Editing a minibinder against human Tiam1

The starting design is a 68-residue minibinder that lays its third strand alongside a strand of the target, a variant of human T-cell lymphoma invasion and metastasis 1 (Tiam1). All structures and outcomes here are computed, and none was measured experimentally.

Target: GSSGSSGEIEICPKVTQSIHIEKSDTAADTYGFSLSSVEEDGIRRLYVNSVKETGLASKKGLKAGDEILEINNRAADALNSSMLKDFLSQPSLGLLVRTYPELEEGVESGPSSG

Starting binder: MSELVREFIDEKFSDEGKEAAIEYLEELEKEGYDLSEAEVDDDGNLKIPMKKPNENGKSVYISILAWV

Co-folded model of the target and the binder:
């Protein structure tokens, strides 16, 4: 095989993922995550700060460190504490997040043929 | 970790979320947030300032909401 001599680096871009969670489909009392709000220079951003590995949110693909772009079709910057508490207390929740896609390590599997 | 932060986690997080919350707070401290200066704001969220202001000389903070 040949190897490239170029010094190019492929960067894995973040992707936007839509997540919908329904507590009413299970006996779970919580979605299984927590949010944080970072404010700097009048700009507010929402992030997932922790996720229970076996919780509803994790099962739907939510990861710690994800940036929340929208909740229930409303931009994160337009949400206040009252709206957040109301939305998060409901039995269903729609999230638009920006996250890194999970990259699978190069694992080769199949019939050997030299 | 201050008594205030411990009481916040104990009150606002279920048992299943407490370990994750503690790990997150430790990561925030590594990023430069000052847990010893944390306060609970009027909305009941844990507000944690950065140790140093940003390049514009303004304060940076993070607010931790309850476990959901």
């Amino acid at each position: 095989g040949s190897s490239g001599s170029s010094g190019e680096i492929e960067i894995c871009p973040k992707v936007t993922q839509s997540i919908h969670i329904e507590k009413s489909d299970t006996a779970a009392d919580t979605y299984g995550f927590s949010l944080s709000s970072v404010e700097e220079d009048g700009i507010r951003r929402l992030y997932v700060n922790s996720v229970k590995e076996t919780g509803l949110a994790s099962k739907k693909g939510l990861k710690a460190g994800d940036e929340i772009l929208e909740i229930n079709n409303r931009a994160a910057d337009a949400l206040n504490s009252s709206m957040l508490k109301d939305f998060l207390s409901q039995p269903s929740l729609g999230l638009l997040v920006r996250t890194y896609p999970e990259l699978e390590e190069g694992v080769e599997s199949g019939p050997s043929s030299g | 970790m201050s008594e205030l932060v411990r009481e916040f986690i104990d009150e606002k997080f279920s048992d299943e979320g407490k370990e994750a919350a503690i790990e997150y707070l430790e990561e925030l401290e590594k990023e430069g947030y000052d847990l010893s200066e944390a306060e609970v704001d009027d909305d009941g969220n844990l507000k944690i300032p950065m140790k140093k202001p940003n390049e514009n000389g303004k304060s940076v903070y993070i607010s931790i909401l309850a476990w959901v």

Binder Tyr61, Ser63 and Leu65 pair through the backbone with target Glu39, Ser37 and Leu35. At the binder's tail, Trp67 lies across target Gly32 to Ser34, and Val68 rests on target Phe33 and Leu88. At the strand's other end, binder Asn54 hydrogen-bonds to target Glu40 and Asp41. Each mutant is made from, and compared with, the best design so far, called the parent.

1. Q: Does p.Ile62Ser/p.Leu65Ile weaken predicted binding?

A: Yes, it does. On the binder's third strand, Ser62 trades packing against target Ser36 and Val38 for a hydrogen bond to the backbone of target Ser37. Binder Ile65 still holds target Leu35 but loses a backbone bond to target Ser34. Branching close to the backbone may suit position 65 poorly, though neither edit is isolated. The parent stays.

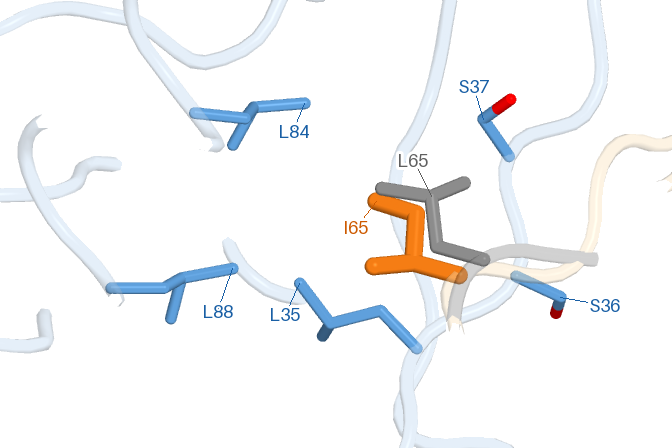
Binder p.Leu65Ile near target Leu35, Ser36, Ser37, Leu84 and Leu88, with the old side chain gray, the new one orange and target residues blue. Each close-up shows one of several predicted models, with close polar atoms joined by dashes; the description keeps to bonds found in a majority of the models.

2. Q: Is it true that p.Ala20Leu/p.Lys47Arg would leave binding unaffected?

A: No, predicted binding rises. In the binder's second helix, Ala20 only grazed target Ser50, whereas the longer Leu20 reaches target Lys52. On the binder's second strand, Arg47 forms a salt bridge with target Glu39, where lysine had no lasting contact. Either gain could outweigh the contacts lost elsewhere. Both edits are carried forward.

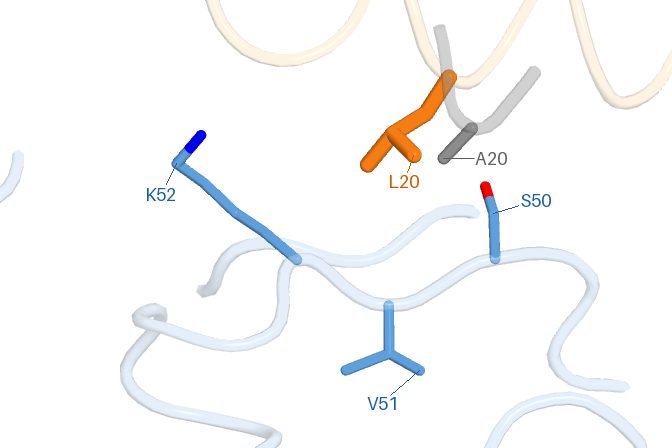
Binder p.Ala20Leu beside target Ser50, Val51 and Lys52.

3. Q: Suppose p.Ile64Leu/p.Val68Ala were present. Would this be a poorer binder?

A: No, it is predicted to be about as good. Binder residue 64 only brushes the target either way. Binder Ala68 still rests on target Phe33 and Leu88, and adds a backbone bond with target Gly32, so valine's extra bulk seems dispensable. The parent is unchanged.

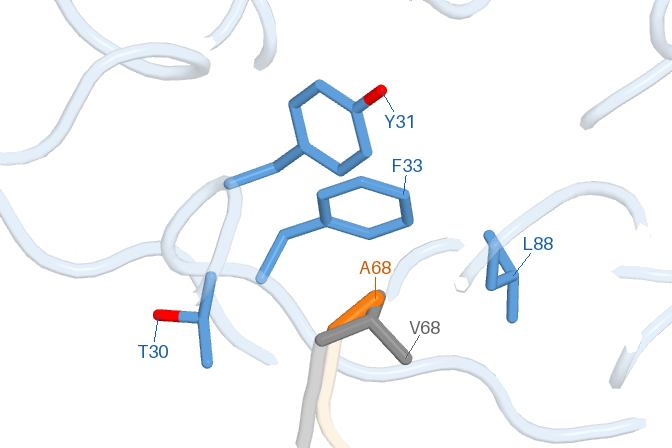
Binder p.Val68Ala with target Thr30, Tyr31, Phe33 and Leu88.

4. Q: Is p.Phe13Tyr/p.Asn54Asp an improvement over the parent?

A: No, it is a large predicted step backward. Both edits lie in binder loops. Tyr13 largely gives up phenylalanine's packing on target Ser34. Asp54 replaces hydrogen bonds to target Glu40 and Asp41 with a negative charge beside Glu40, and binder Asn56 also releases target Asp41. Repulsion is a plausible cause, although Tyr13 may contribute. Neither edit is kept.

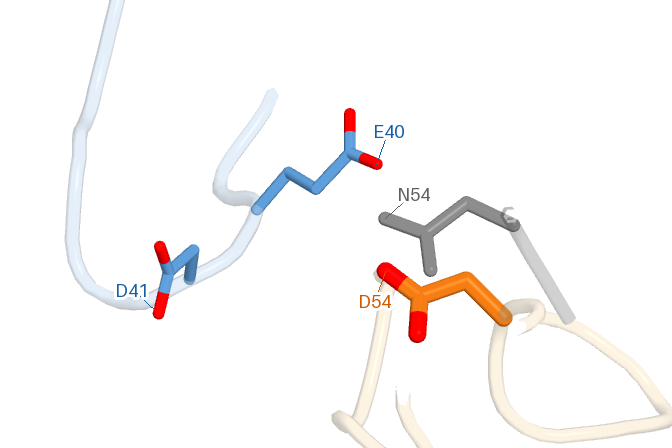
Binder p.Asn54Asp beside target Glu40 and Asp41.

5. Q: After p.Ile62Val/p.Ile64Leu/p.Val68Ala, does the binder bind more or less avidly?

A: More avidly, the prediction suggests. Only Val62 separates this from mutant 3, so it makes the difference in this background. Yet it merely skims target Ser36 to Val38, where isoleucine packed, and its own contacts do not explain the gain. The strand may settle better: binder Tyr24 regains packing on target Ser36, and binder Ala66 bonds through its backbone to target Ser34 and Leu35. All three edits join the parent.

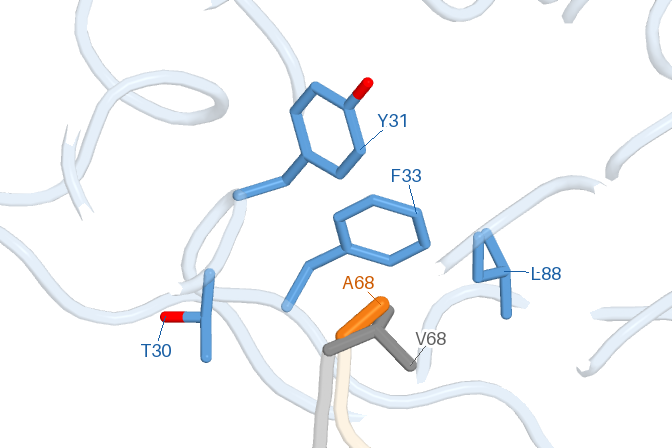
Binder p.Val68Ala near target Thr30, Tyr31, Phe33 and Leu88.

6. Q: True or false: p.Tyr24Phe/p.Ser59Thr makes the binder weaker.

A: True, it is predicted to be weaker. In the binder's second helix, Phe24 still packs against target Ser36 and Asn49 but lacks the hydroxyl that bonded to Ser36. Binder loop residue 59 hardly meets target Glu39 either way, making the missing hydroxyl the likelier cause. The parent stands.

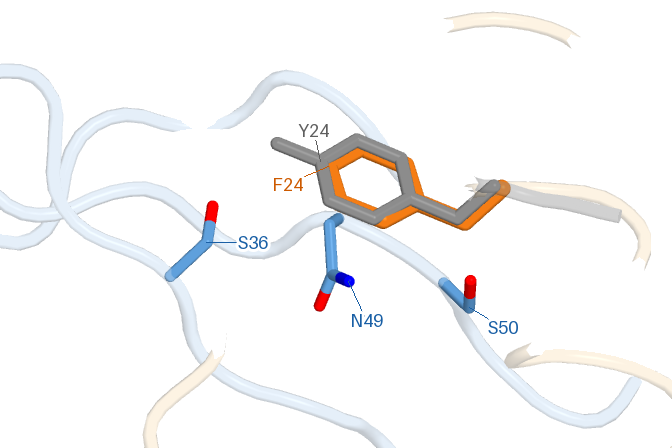
Binder p.Tyr24Phe with target Ser36, Asn49 and Ser50.

7. Q: Does p.Tyr24Phe/p.Met50Arg weaken predicted binding?

A: Yes. Binder loop residue 50 has no persistent target contact as methionine or arginine. As in mutant 6, binder Phe24 loses the hydrogen bond to target Ser36, and binder Ala66 loses its bond to target Ser34. The repetition points toward position 24. Both edits are dropped.

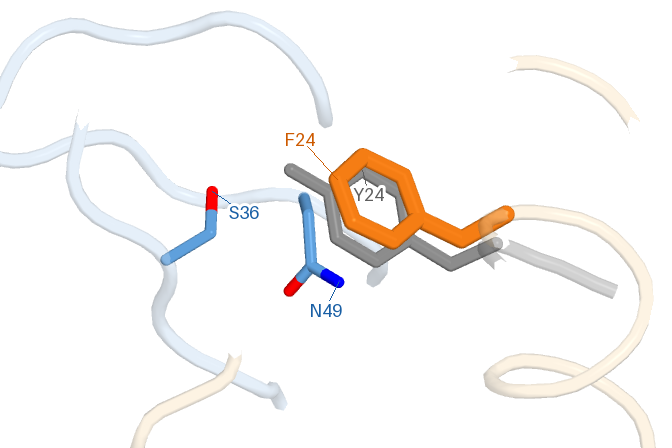
Binder p.Tyr24Phe beside target Ser36 and Asn49.

8. Q: Is it true that p.Val5Ala/p.Met50Arg would leave binding unaffected?

A: Yes, predicted binding is essentially unaffected. Neither binder position 5, in the first helix, nor position 50 engages the target before or after. Arg50 thus looks tolerated, which strengthens the case against Phe24 in mutant 7. The parent is retained.

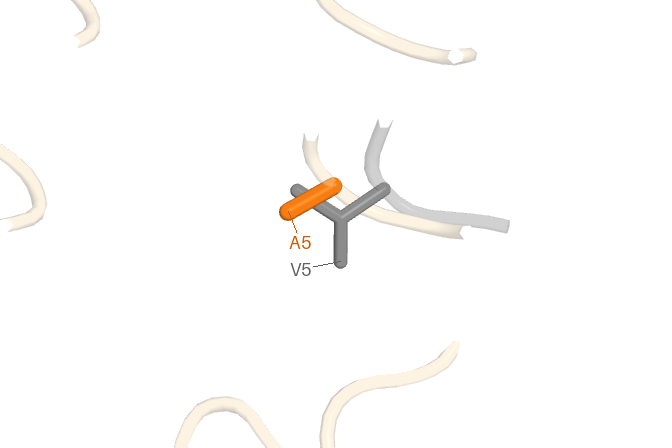
Binder p.Val5Ala, with no target residue close enough to draw.

9. Q: Suppose p.Tyr61Thr/p.Leu64Ala were present. Would this be a poorer binder?

A: Yes, a far poorer one in the prediction. Binder Thr61 loses the backbone pairing with target Glu39, and Ala64 loses leucine's light touch on target Leu35 and Ser36. The binder shifts, breaking its Arg47 salt bridge to target Glu39 while its Lys58 finds target Glu40. Shrinking two side chains may undermine the strand that aligns the interface. The parent stays.

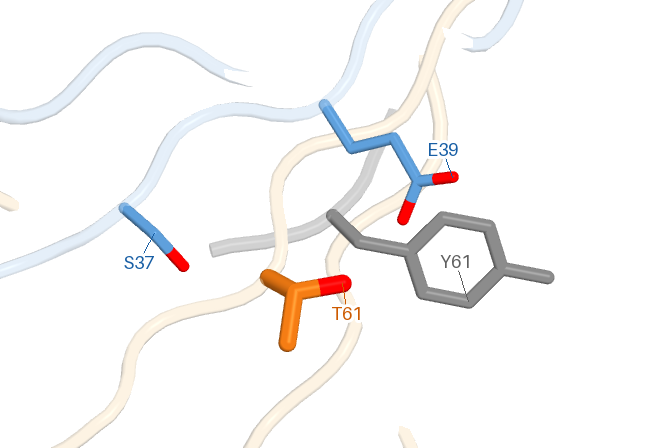
Binder p.Tyr61Thr near target Ser37 and Glu39.

10. Q: Is p.Ser14Pro/p.Leu65Phe an improvement over the parent?

A: Yes, a predicted improvement. Binder Phe65 keeps leucine's contacts with target Leu35 to Ser37 and extends to target Leu46 and Leu84, a greasy surface well suited to an aromatic ring. Binder Trp67 gains a hydrogen bond to target Thr30, though the salt bridge from binder Arg47 disappears. Binder loop residue 14 stays clear of the target, so Phe65 is the likelier contributor, without being isolated. Both edits are carried forward.

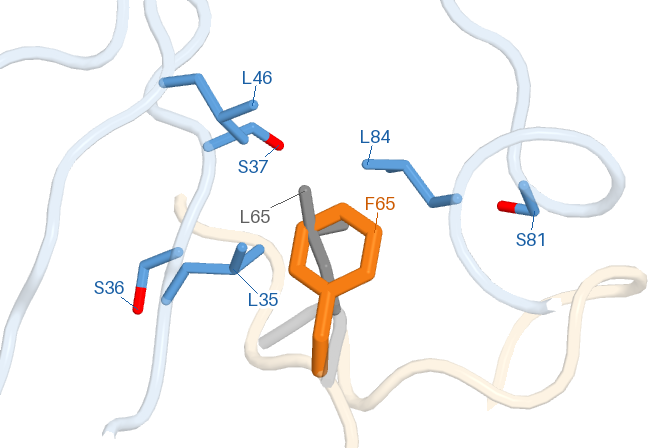
Binder p.Leu65Phe among target Leu35, Ser36, Ser37, Leu46, Ser81 and Leu84.

11. Q: After p.Asn54Glu/p.Lys58Ala, does the binder bind more or less avidly?

A: Less avidly, by prediction. Binder Glu54 abandons asparagine's bonds to target Glu40 and Asp41, while binder residue 58 remains marginal to the interface. New bonds from binder Ser59 and Tyr61 apparently do not compensate. As in mutant 4, an acid seems ill suited to this acidic patch. Neither edit is kept.

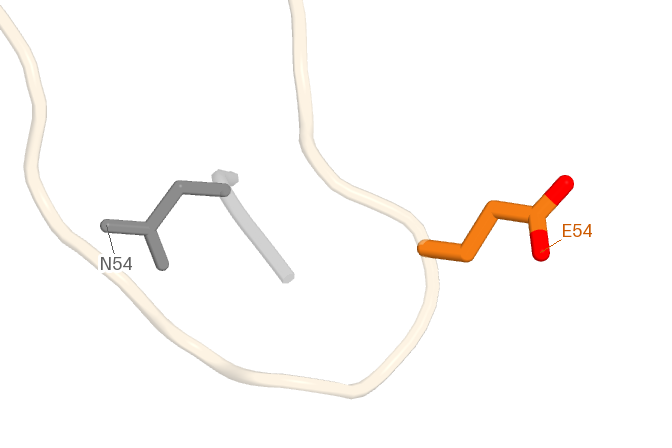
Binder p.Asn54Glu, with the old binder laid onto the new pose and no target residue close enough to draw.

12. Q: True or false: p.Ser63Asn/p.Ala68Phe makes the binder weaker.

A: False; its predicted binding barely shifts. Binder Asn63 preserves the strand pairing and adds side-chain bonds to target Ser37 and Glu39. Binder Phe68 extends alanine's packing to target Leu35. The richer contacts bring no clear benefit, and they do not reveal why. The parent remains.

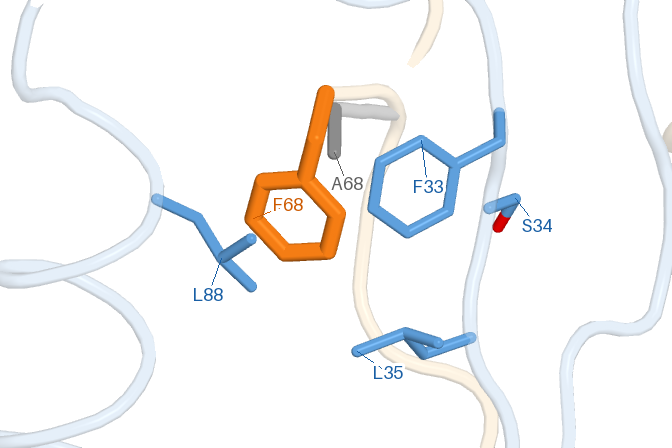
Binder p.Ala68Phe with target Phe33, Ser34, Leu35 and Leu88.

13. Q: Does p.Trp67Leu/p.Ala68Tyr weaken predicted binding?

A: Yes, greatly. The binder's last two residues roughly swap places. Leu67 leaves tryptophan's site for target Leu84, Lys85 and Leu88, while Tyr68 moves onto target Gly32 to Ser34. The hydrogen bond to target Thr30 and the terminal backbone pairing with target Tyr31 and Phe33 vanish, suggesting that the tail has lost its anchoring. Both edits are discarded.

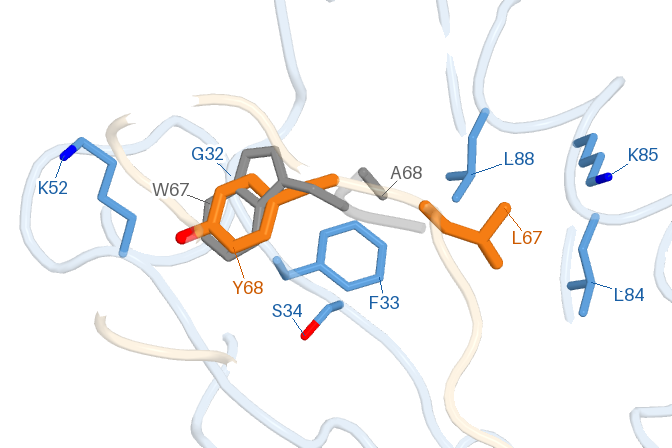
Binder p.Trp67Leu/p.Ala68Tyr with target Gly32, Phe33, Ser34, Lys52, Leu84, Lys85 and Leu88.

14. Q: Is it true that p.Tyr24Thr/p.Leu64Phe would leave binding unaffected?

A: No, predicted binding drops. Binder Thr24 keeps contact with target Asn49 but loses target Ser36, probably because its hydroxyl sits on too short a side chain. Binder Phe64 now packs on target Asn49, while neighbouring Phe65 slips off target Leu46. Either edit could be responsible. The parent stands.

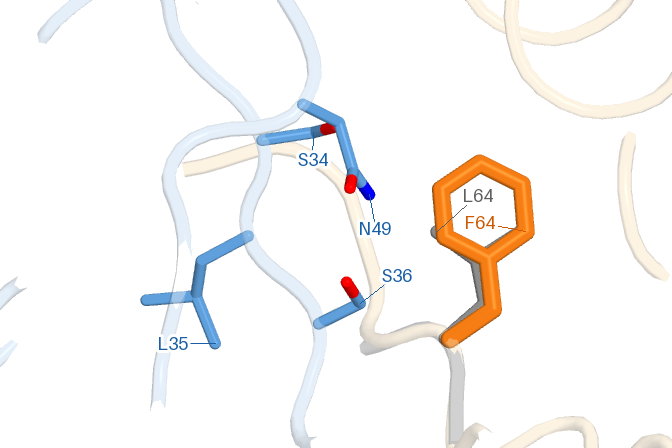
Binder p.Leu64Phe near target Ser34, Leu35, Ser36 and Asn49.

15. Q: Suppose p.Asp43Asn/p.Leu64Ala were present. Would this be a poorer binder?

A: Yes, it is predicted to be much poorer. Binder loop residue 43 packs on target Ser81 either way, and binder residue 64 remains at the fringe of the interface, so contacts do not explain the drop. Mutant 9 also carried Ala64, hinting that leucine supports the binder's own structure. Neither edit is adopted.

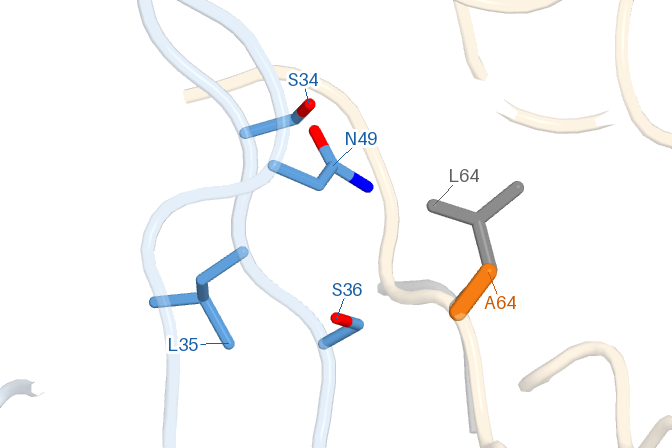
Binder p.Leu64Ala near target Ser34, Leu35, Ser36 and Asn49.

16. Q: Is p.Val60Ile/p.Trp67Phe an improvement over the parent?

A: No, it is a large predicted setback. Binder Ile60 packs on target Glu40 just as valine did. Binder Phe67, smaller than tryptophan and lacking its ring NH, loses the hydrogen bond to target Thr30 and packing on target Ser34 and Lys52. That makes position 67 the likelier cause. The parent is unchanged.

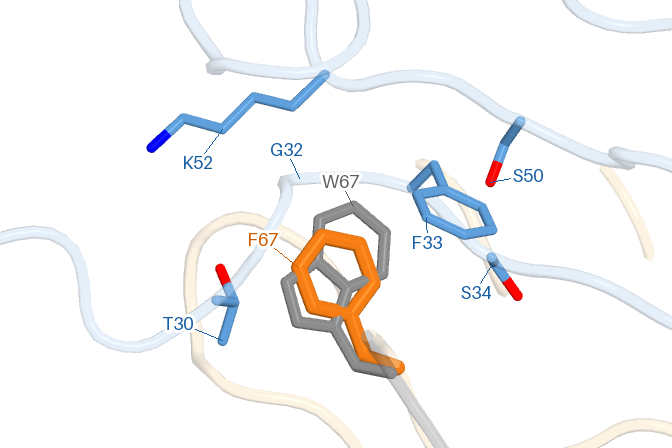
Binder p.Trp67Phe with target Thr30, Gly32, Phe33, Ser34, Ser50 and Lys52.

17. Q: After p.Phe65Lys/p.Trp67Phe, does the binder bind more or less avidly?

A: Far less avidly, the prediction indicates. Binder Lys65 keeps the backbone pairing with target Leu35 but loses packing on target Ser36 and Leu84, and brings a charge to a greasy site. Binder Phe67 again misses the bond to target Thr30 and the contact with target Lys52. Both plausibly cost something, and neither is kept.

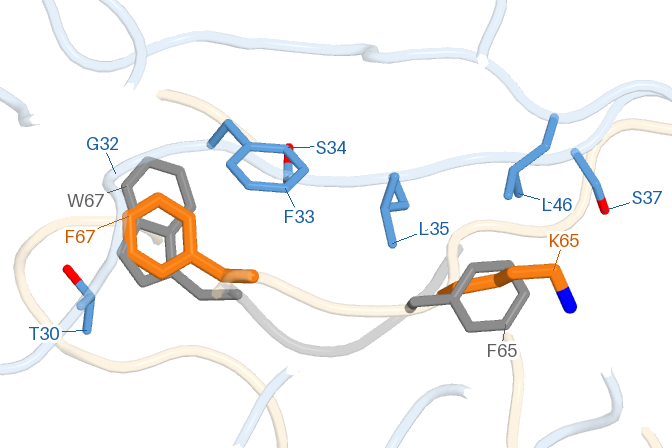
Binder p.Phe65Lys/p.Trp67Phe with target Thr30, Gly32, Phe33, Ser34, Leu35, Ser37 and Leu46.

The best design overall is mutant 10, carrying p.Ser14Pro/p.Ala20Leu/p.Lys47Arg/p.Ile62Val/p.Ile64Leu/p.Leu65Phe/p.Val68Ala. Its interface is confidently modelled, and it is predicted to bind far better than the starting design.

Final binder: MSELVREFIDEKFPDEGKELAIEYLEELEKEGYDLSEAEVDDDGNLRIPMKKPNENGKSVYVSLFAWA

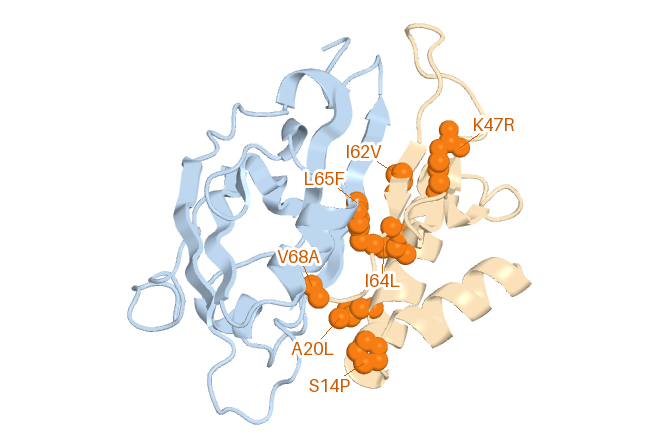
The final complex, with the target pale blue, the binder pale orange and side chains that differ from the start shown as orange spheres.

The predictions favor a binder that pairs through its backbone, at positions 61, 63, 65 and 68, along target Tyr31 to Glu39. They favor phenylalanine at binder position 65, reaching target Leu46 and Leu84, and tryptophan at 67, bonding to target Thr30 and covering the surface toward target Lys52. Binder position 24 does best with tyrosine's long-reaching hydroxyl at target Ser36, and position 54 with a neutral amide beside target Glu40 and Asp41. Valine at binder position 62 and leucine at 64 suit the strand, while alanine suffices at 68.

Although most edits came in pairs, the predictions argue against acids at binder position 54, removing tyrosine at 24, alanine at 64, lysine at 65, smaller side chains at 67, and anything that disturbs the backbone pairing.